# Changing a minibinder against cytochrome c prime

The target was cytochrome c prime from Pseudomonadota.

Target sequence: MRAFSTLAFAAVVATVALPASAQFAKAEDAIKYRQSALSVLGTHFSRLGAMANGKMPFDAKSAQESAEVVAFMSKLPWAGFGAGTEGGKAKPEVWKEQAKFHDLSGKMEAEVVKLNAAAKTGNLDNLKTAFGPAANSCKSCHDSFRNK

Starting binder sequence: MNEDDMTYEEMEAALQEFLQDPDVDPFDLLGAVAGFAASPSSPEFREEFLELVRELRRERAENQ

Predicted structure:
Amino acid sequence: MRAFSTLAFAAVVATVALPASAQFAKAEDAIKYRQSALSVLGTHFSRLGAMANGKMPFDAKSAQESAEVVAFMSKLPWAGFGAGTEGGKAKPEVWKEQAKFHDLSGKMEAEVVKLNAAAKTGNLDNLKTAFGPAANSCKSCHDSFRNK
Amino acid sequence: MNEDDMTYEEMEAALQEFLQDPDVDPFDLLGAVAGFAASPSSPEFREEFLELVRELRRERAENQ
């Protein structure tokens, strides 16, 4: 117990990825990170919406590129909600209801993966069909955790 | 209310303004993105976006 416990502590520290909150020197860096990630995601998601709804000409290559960005970026904002990053306008329930937060963010990630697959077909009707469910998943996170 | 008459271009400009504001709640940003992006084909998403614009502008005015 005595010597083995000491070795276990050392090994765990050396081999375990740092928690999300340990990725940032200060809470304001985490807030900036999640805002920046959402800005990038939002810009590309809006381009897909413009193509899907006829506000921008459909271009299969541009849709594929934007859908890849959306799918990748949908994972990143959540790192900015680790312990010690409470504040700003974000609802405290994000930090208190971690299971619900991860469930809803995971569902959003799944829908934007489907959106990406639809965009890869190069077919506008497929993009339109996948776009609505992706937008609804974003709304679900908003409705659950918006600051009122 | 003037927001009821916002054009697509005016809504896009409002979204860009909110995306650059660090004081806007990240889940309000997510809702604004979804609402704007789906607004041309969904009156429900359009109304939700306009309501977010009204709320965010009111909050900004109250904090001044």

Every structure and effect described here came from computational prediction rather than measurement.

## Round 1

Changing L to I at position 30 of the binder kept its predicted affinity about the same. In the binder's second helix, L30 had rested against target M108, C138 and C141, while I30 traded C141 for H142. These equally sized hydrophobic side chains appeared interchangeable, and the starting design remained the parent sequence.

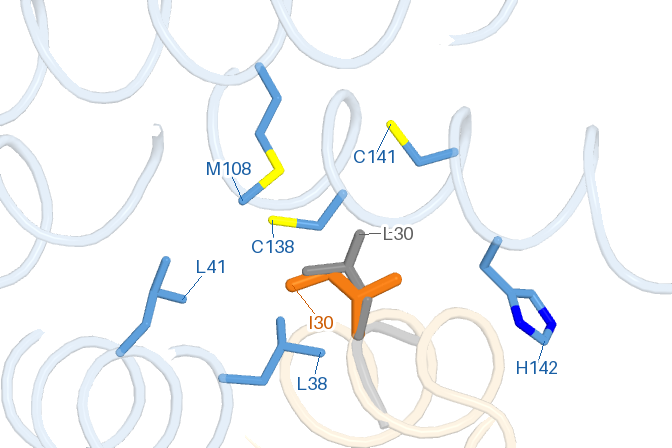
L to I at position 30 near target M108, C138, C141 and H142, with the old side chain gray, the new one orange and target residues blue. Only one of the repeated predictions is pictured each time, with dashes for its possible hydrogen bonds; the text follows the consensus of the predictions, so the two can differ.

## Round 2

Together, Y to Q at position 8 and A to L at position 37 seemed to hurt predicted binding badly. Binder Y8 had touched target K55, while A37 had nestled against target F45 and F131, its backbone hydrogen bonded to N53. The variant could not be placed reliably on the target, so neither change could be singled out.

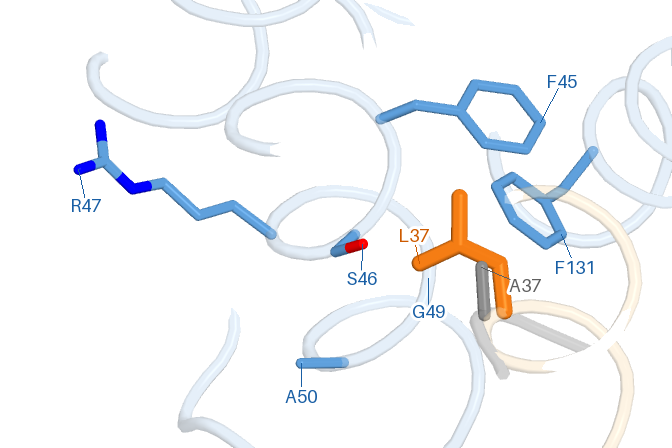
A to L at position 37, overlaid on the parent pose, near target F45, G49 and F131.

## Round 3

For the binder carrying Y to H at position 8 and L to F at position 30, modelled association was strongly disfavored relative to the parent sequence. No dependable complex emerged. A rigid ring may have fitted poorly beside target M108, C138 and C141, but the smaller side chain facing target K55 could also have contributed.

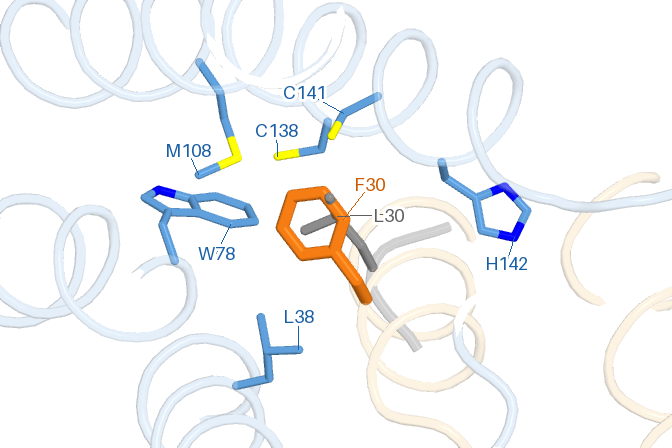
L to F at position 30 near target M108, C138 and C141.

## Round 4

Pairing L to I at position 30 with V to F at position 33 seemed to help predicted binding. The binder shifted, bringing I30 against target L38 and G42. V33 had lain against target G42 and F45, whereas F33 met S46. Binder Y8 and Q16 gained hydrogen bonds to target N53 and T43, respectively, although binder F27 and F36 lost some packing.

Since I30 alone had been neutral, the larger side chain at position 33 probably drove the gain, perhaps by reseating the helix. Both changes entered the parent sequence.

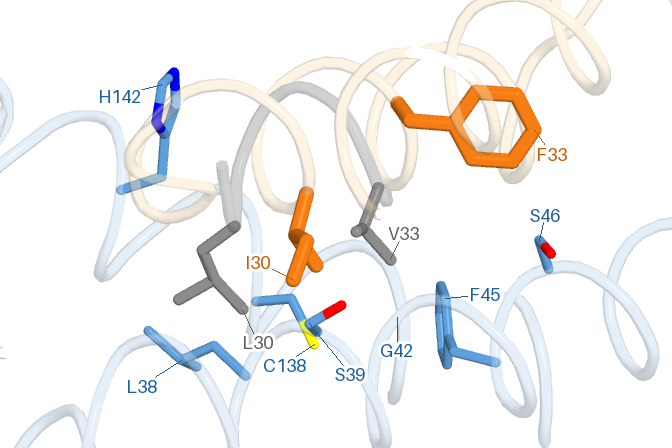
L to I at position 30 and V to F at position 33 near target L38, G42, F45 and S46.

## Round 5

With E to N at position 12 and E to Q at position 59, the design was predicted to bind far more loosely than the parent sequence. Binder E12 had only grazed target S46, R47 and A50, while E59, in the third helix, had formed a salt bridge with target K89. Removing negative charge near basic residues was a plausible cost, but no reliable structure supported that inference.

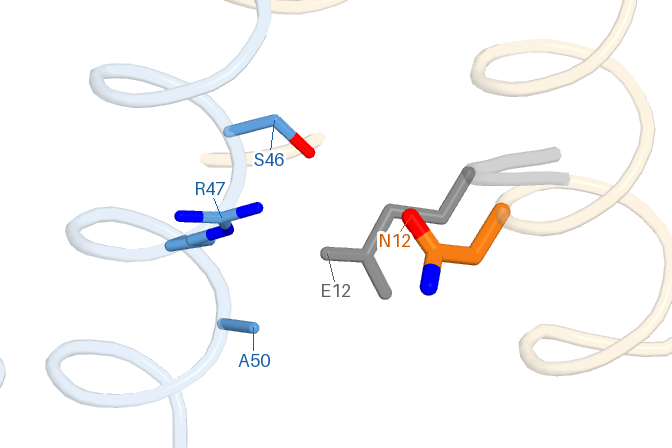
E to N at position 12 near target S46, R47 and A50.

## Round 6

The binding prediction for F to M at position 27 was a large loss. Near the start of the second helix, F27 had packed against target F81, A90, F145 and R146, and the variant had no well-defined placement. In this parent sequence, a flexible chain apparently could not stand in for the ring.

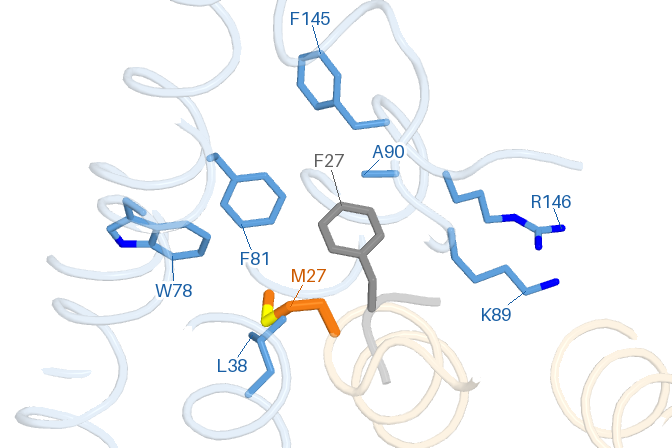
F to M at position 27, overlaid on the parent pose, near target F81, A90 and F145.

## Round 7

Introducing Y to S at position 8 and D to Q at position 25 sharply lowered predicted affinity. Binder Y8 had hydrogen bonded to target N53, and the loop residue D25 to target Q35 and the K89 backbone. Such bonds depend on reach, so either the shorter S or the longer Q might have disrupted them, though the variant's pose was uncertain.

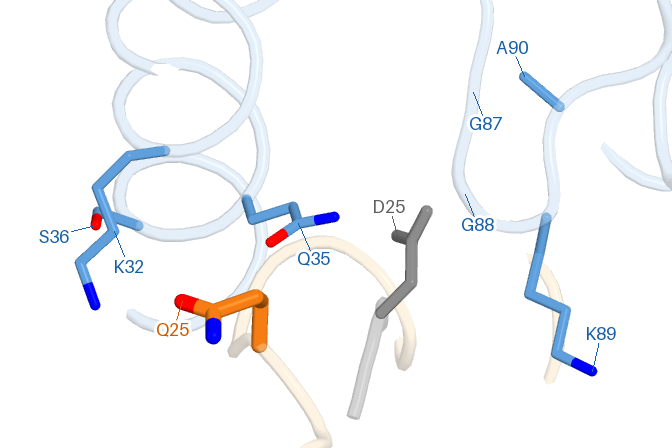
D to Q at position 25, overlaid on the parent pose, near target Q35, G88 and K89.

## Round 8

The combination of I to Y at position 30 and P to G at position 40 appeared very harmful to modelled binding. Y30 kept target L38, left G42 and reached C138, C141 and H142, while G40 lost the proline's light touch on target N53. The binder moved, gaining a salt bridge from E55 to target R146 but losing the hydrogen bonds acquired in round 4. Bulk at position 30 or flexibility at position 40 could have been responsible.

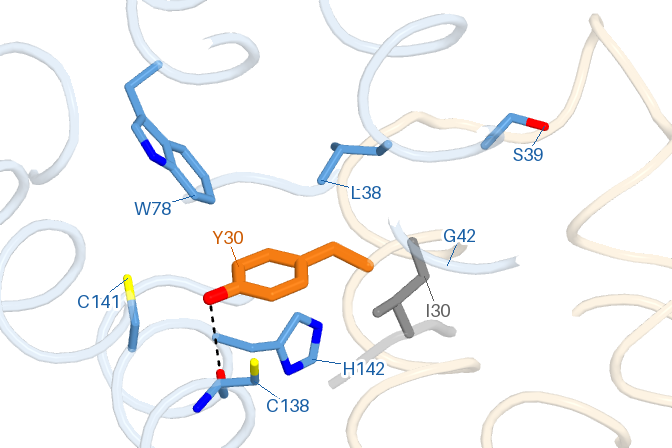
I to Y at position 30 near target L38, C138, C141 and H142.

## Round 9

With P to R at position 26 and I to N at position 30, predicted association was much less favorable, and no convincing pose was found. Binder P26 had contacted target Q35 and L38, and I30 had contacted target L38 and G42. Charged or polar replacements probably suited the hydrophobic surface of L38 poorly.

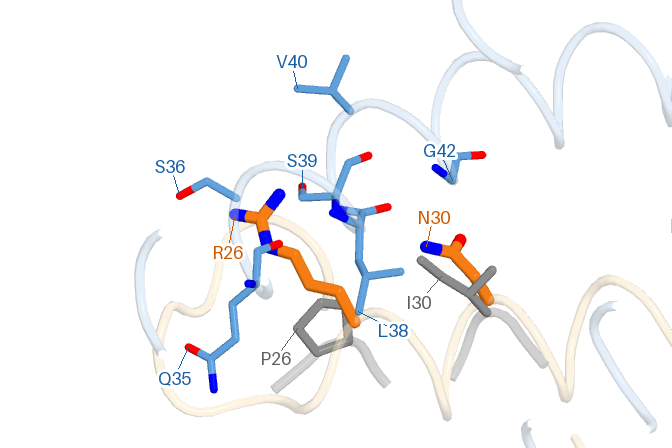
P to R at position 26 and I to N at position 30, overlaid on the parent pose, near target Q35, L38 and G42.

## Round 10

Changing Q to M at position 16 and E to F at position 55 seemed to hurt greatly in the prediction. M16 still lay against target T43 but lacked the amide that had hydrogen bonded to T43 and S46. Binder position 55 only brushed target K89 before and after. The lost bonds offered one explanation, although the changes were not tested separately.

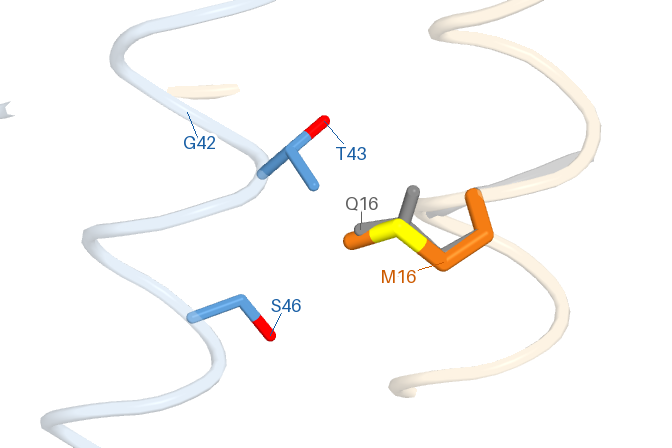
Q to M at position 16 near target G42, T43 and S46.

## Round 11

Next came Y to K at position 8 and E to Q at position 59, giving a much looser predicted binder with no trustworthy pose. The first change put a positive charge where Y8 had met target N53 and K55, and the second removed a salt-bridge partner of target K89. Both plausibly worsened the match to these lysines.

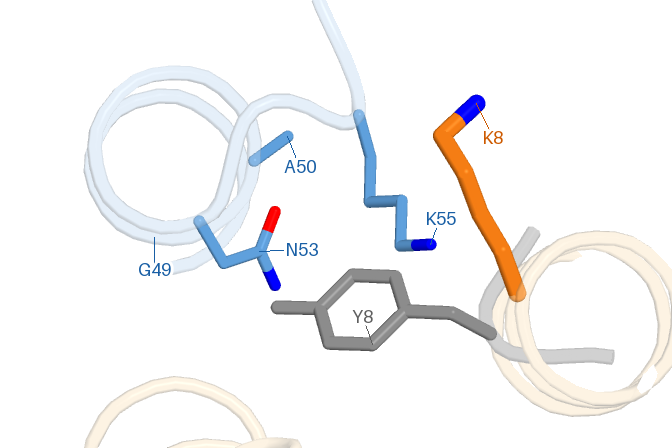
Y to K at position 8 near target N53 and K55.

## Round 12

For D to Y at position 25 and D to L at position 28, the computed result was a large loss of binding. Binder D25 had hydrogen bonded to target Q35 and the K89 backbone, while D28 had paired with target R146. The variant's placement was unresolved, but bulkier, uncharged side chains were unlikely to preserve this polar network.

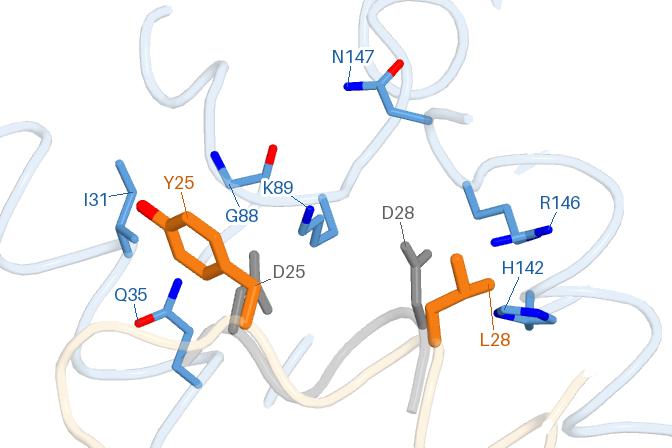
D to Y at position 25 and D to L at position 28, overlaid on the parent pose, near target Q35, K89 and R146.

## Round 13

Introducing A to G at position 34 left predicted affinity essentially unchanged. Packing against target F45 and A135 dwindled to a faint touch, suggesting that the alanine methyl contributed little. The parent sequence kept A34.

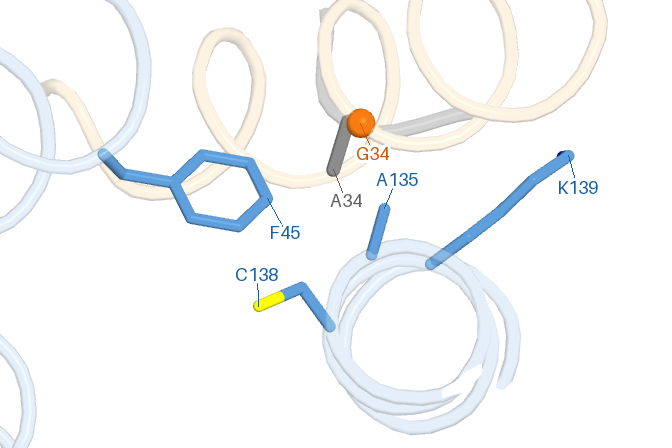
A to G at position 34 near target F45 and A135.

## Round 14

On its own, Y to Q at position 8 seemed to hurt predicted binding. Q8 still touched target K55 but lost both the packing and the hydrogen bond with N53, and binder Q16 lost its bond to target S46. The aromatic side chain may have helped seat the first helix.

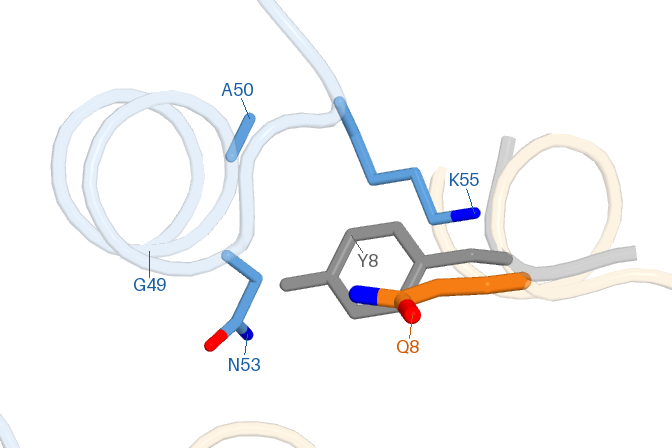
Y to Q at position 8 near target N53 and K55.

## Round 15

For the binder carrying L to E at position 19 and E to L at position 48, computed association was heavily disfavored. L19 had covered target G42, with a backbone hydrogen bond to S39. Binder E48 had formed a salt bridge with target K139, though close to the like-charged D143. Burying a charge or losing that bridge could have explained the result, but no reliable pose was available.

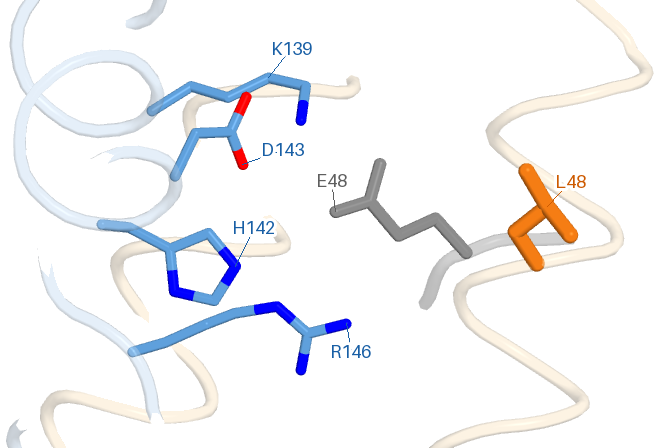
E to L at position 48, overlaid on the parent pose, near target K139 and D143.

## Round 16

The change of L to F at position 15 seemed to help modelled binding. From the first helix, L15 had scarcely reached target G42 and S46, whereas F15 packed against both. Glycine leaves room on a helix surface, and the larger ring probably filled it. Binder E12 also gained contact with target S46, and binder Q16 moved its hydrogen bond with target T43 to that residue's backbone. F15 joined the parent sequence.

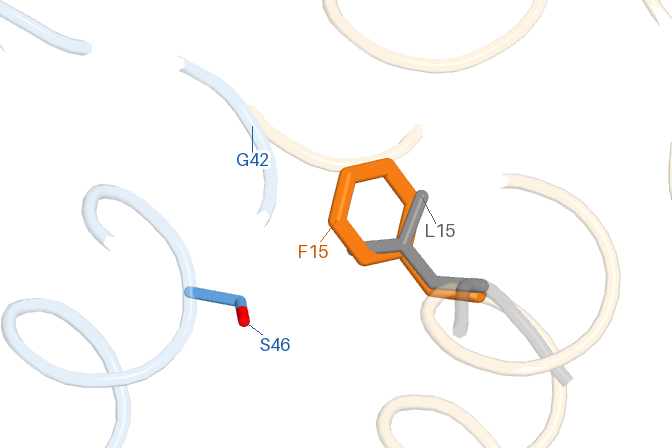
L to F at position 15 near target G42 and S46.

## Round 17

With N to S at position 2 and F to M at position 27, the design was a tighter predicted binder than the parent sequence. Position 2 made no lasting target contact in either form. M27 kept target F81, A90 and F145, gave up L38 and added K89 and R146. The binder shifted, and its D21 and V24 gained backbone hydrogen bonds to target Q35, while its Y8 let go of target N53.

The same change at position 27 had fared very poorly in round 6. The two variants differed only in S2 and F15, and F15, being at the interface, was the likelier reason for the reversal, though this was not isolated. Both S2 and M27 were carried forward.

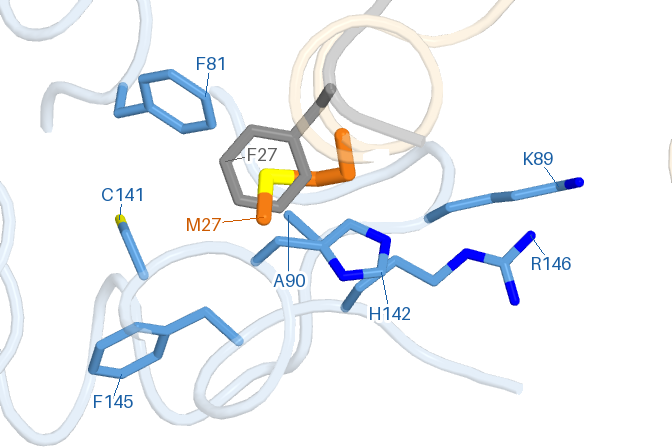
F to M at position 27 near target F81, K89, A90, F145 and R146.

## Round 18

The binding prediction for A to L at position 37 and E to R at position 44 was a loss. L37 retained the contacts with target F45, F131 and N53, but R44 lost the salt bridge to target K139 and found no steady partner. The binder shifted, gaining some contacts while losing backbone hydrogen bonds to target Q35 and S39. Either the charge reversal or the added bulk could have been the cause.

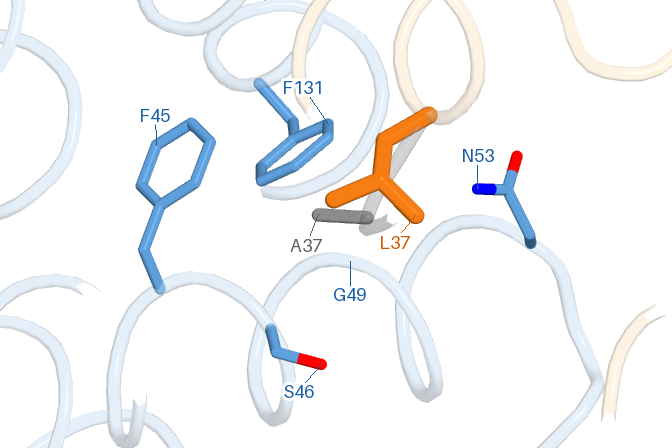
A to L at position 37 near target F45, N53 and F131.

## Round 19

Introducing D to G at position 25 and E to I at position 44 greatly lowered predicted affinity and left the pose undetermined. Binder D25 had lain against target G88 and K89, bonding to the K89 backbone, and binder E44 had paired with target K139. Neither replacement had a side chain capable of those polar interactions, which may have accounted for the loss.

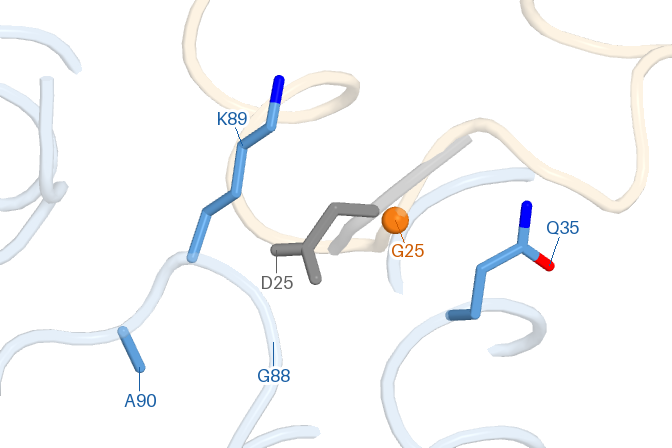
D to G at position 25, overlaid on the parent pose, near target G88 and K89.

## The resulting design

The best design was that of round 17, with a confidently modelled interface and far better predicted binding than the start. It carried N to S at position 2, L to F at position 15, F to M at position 27, L to I at position 30 and V to F at position 33.

Final binder sequence: MSEDDMTYEEMEAAFQEFLQDPDVDPMDLIGAFAGFAASPSSPEFREEFLELVRELRRERAENQ

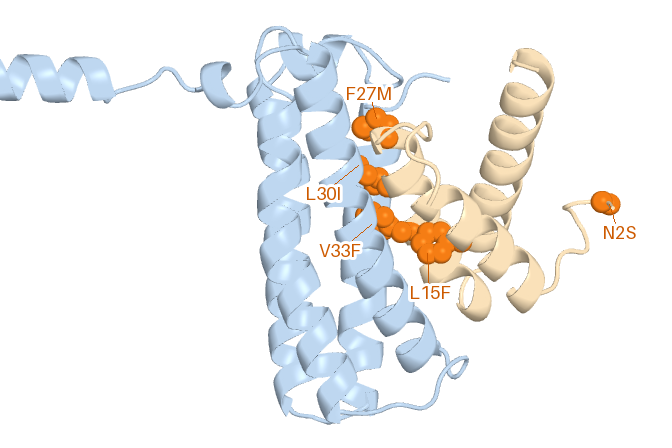
The final complex, with the target pale blue, the binder pale orange and side chains that differ from the start as orange spheres.

## What the target wanted from a binder

The predictions favored a hydrophobic center with aromatic rings at binder positions 15 and 33. In the final complex, F15 lay on target S46, and F33 sat among target L38, L41, G42, F45, M108 and C138. Binder position 30 suited an aliphatic I or, in the starting design, L. Position 27 favored a hydrophobic group against target F81 and F145, with the choice of F or M depending on the rest of the sequence.

Around that center, the predictions favored Y at binder position 8, beside target K55. The better designs also kept the hydrogen-bonding Q16 and D25, along with acidic side chains at positions 28, 44, 48, 55 and 59 facing target K89, K139 and R146.

The predictions argued against removing those polar groups, placing an aromatic or polar residue at position 30, putting charge at position 19 or 26, or enlarging A37. Those cautions came from paired changes, so each was less certain than a result for one position alone.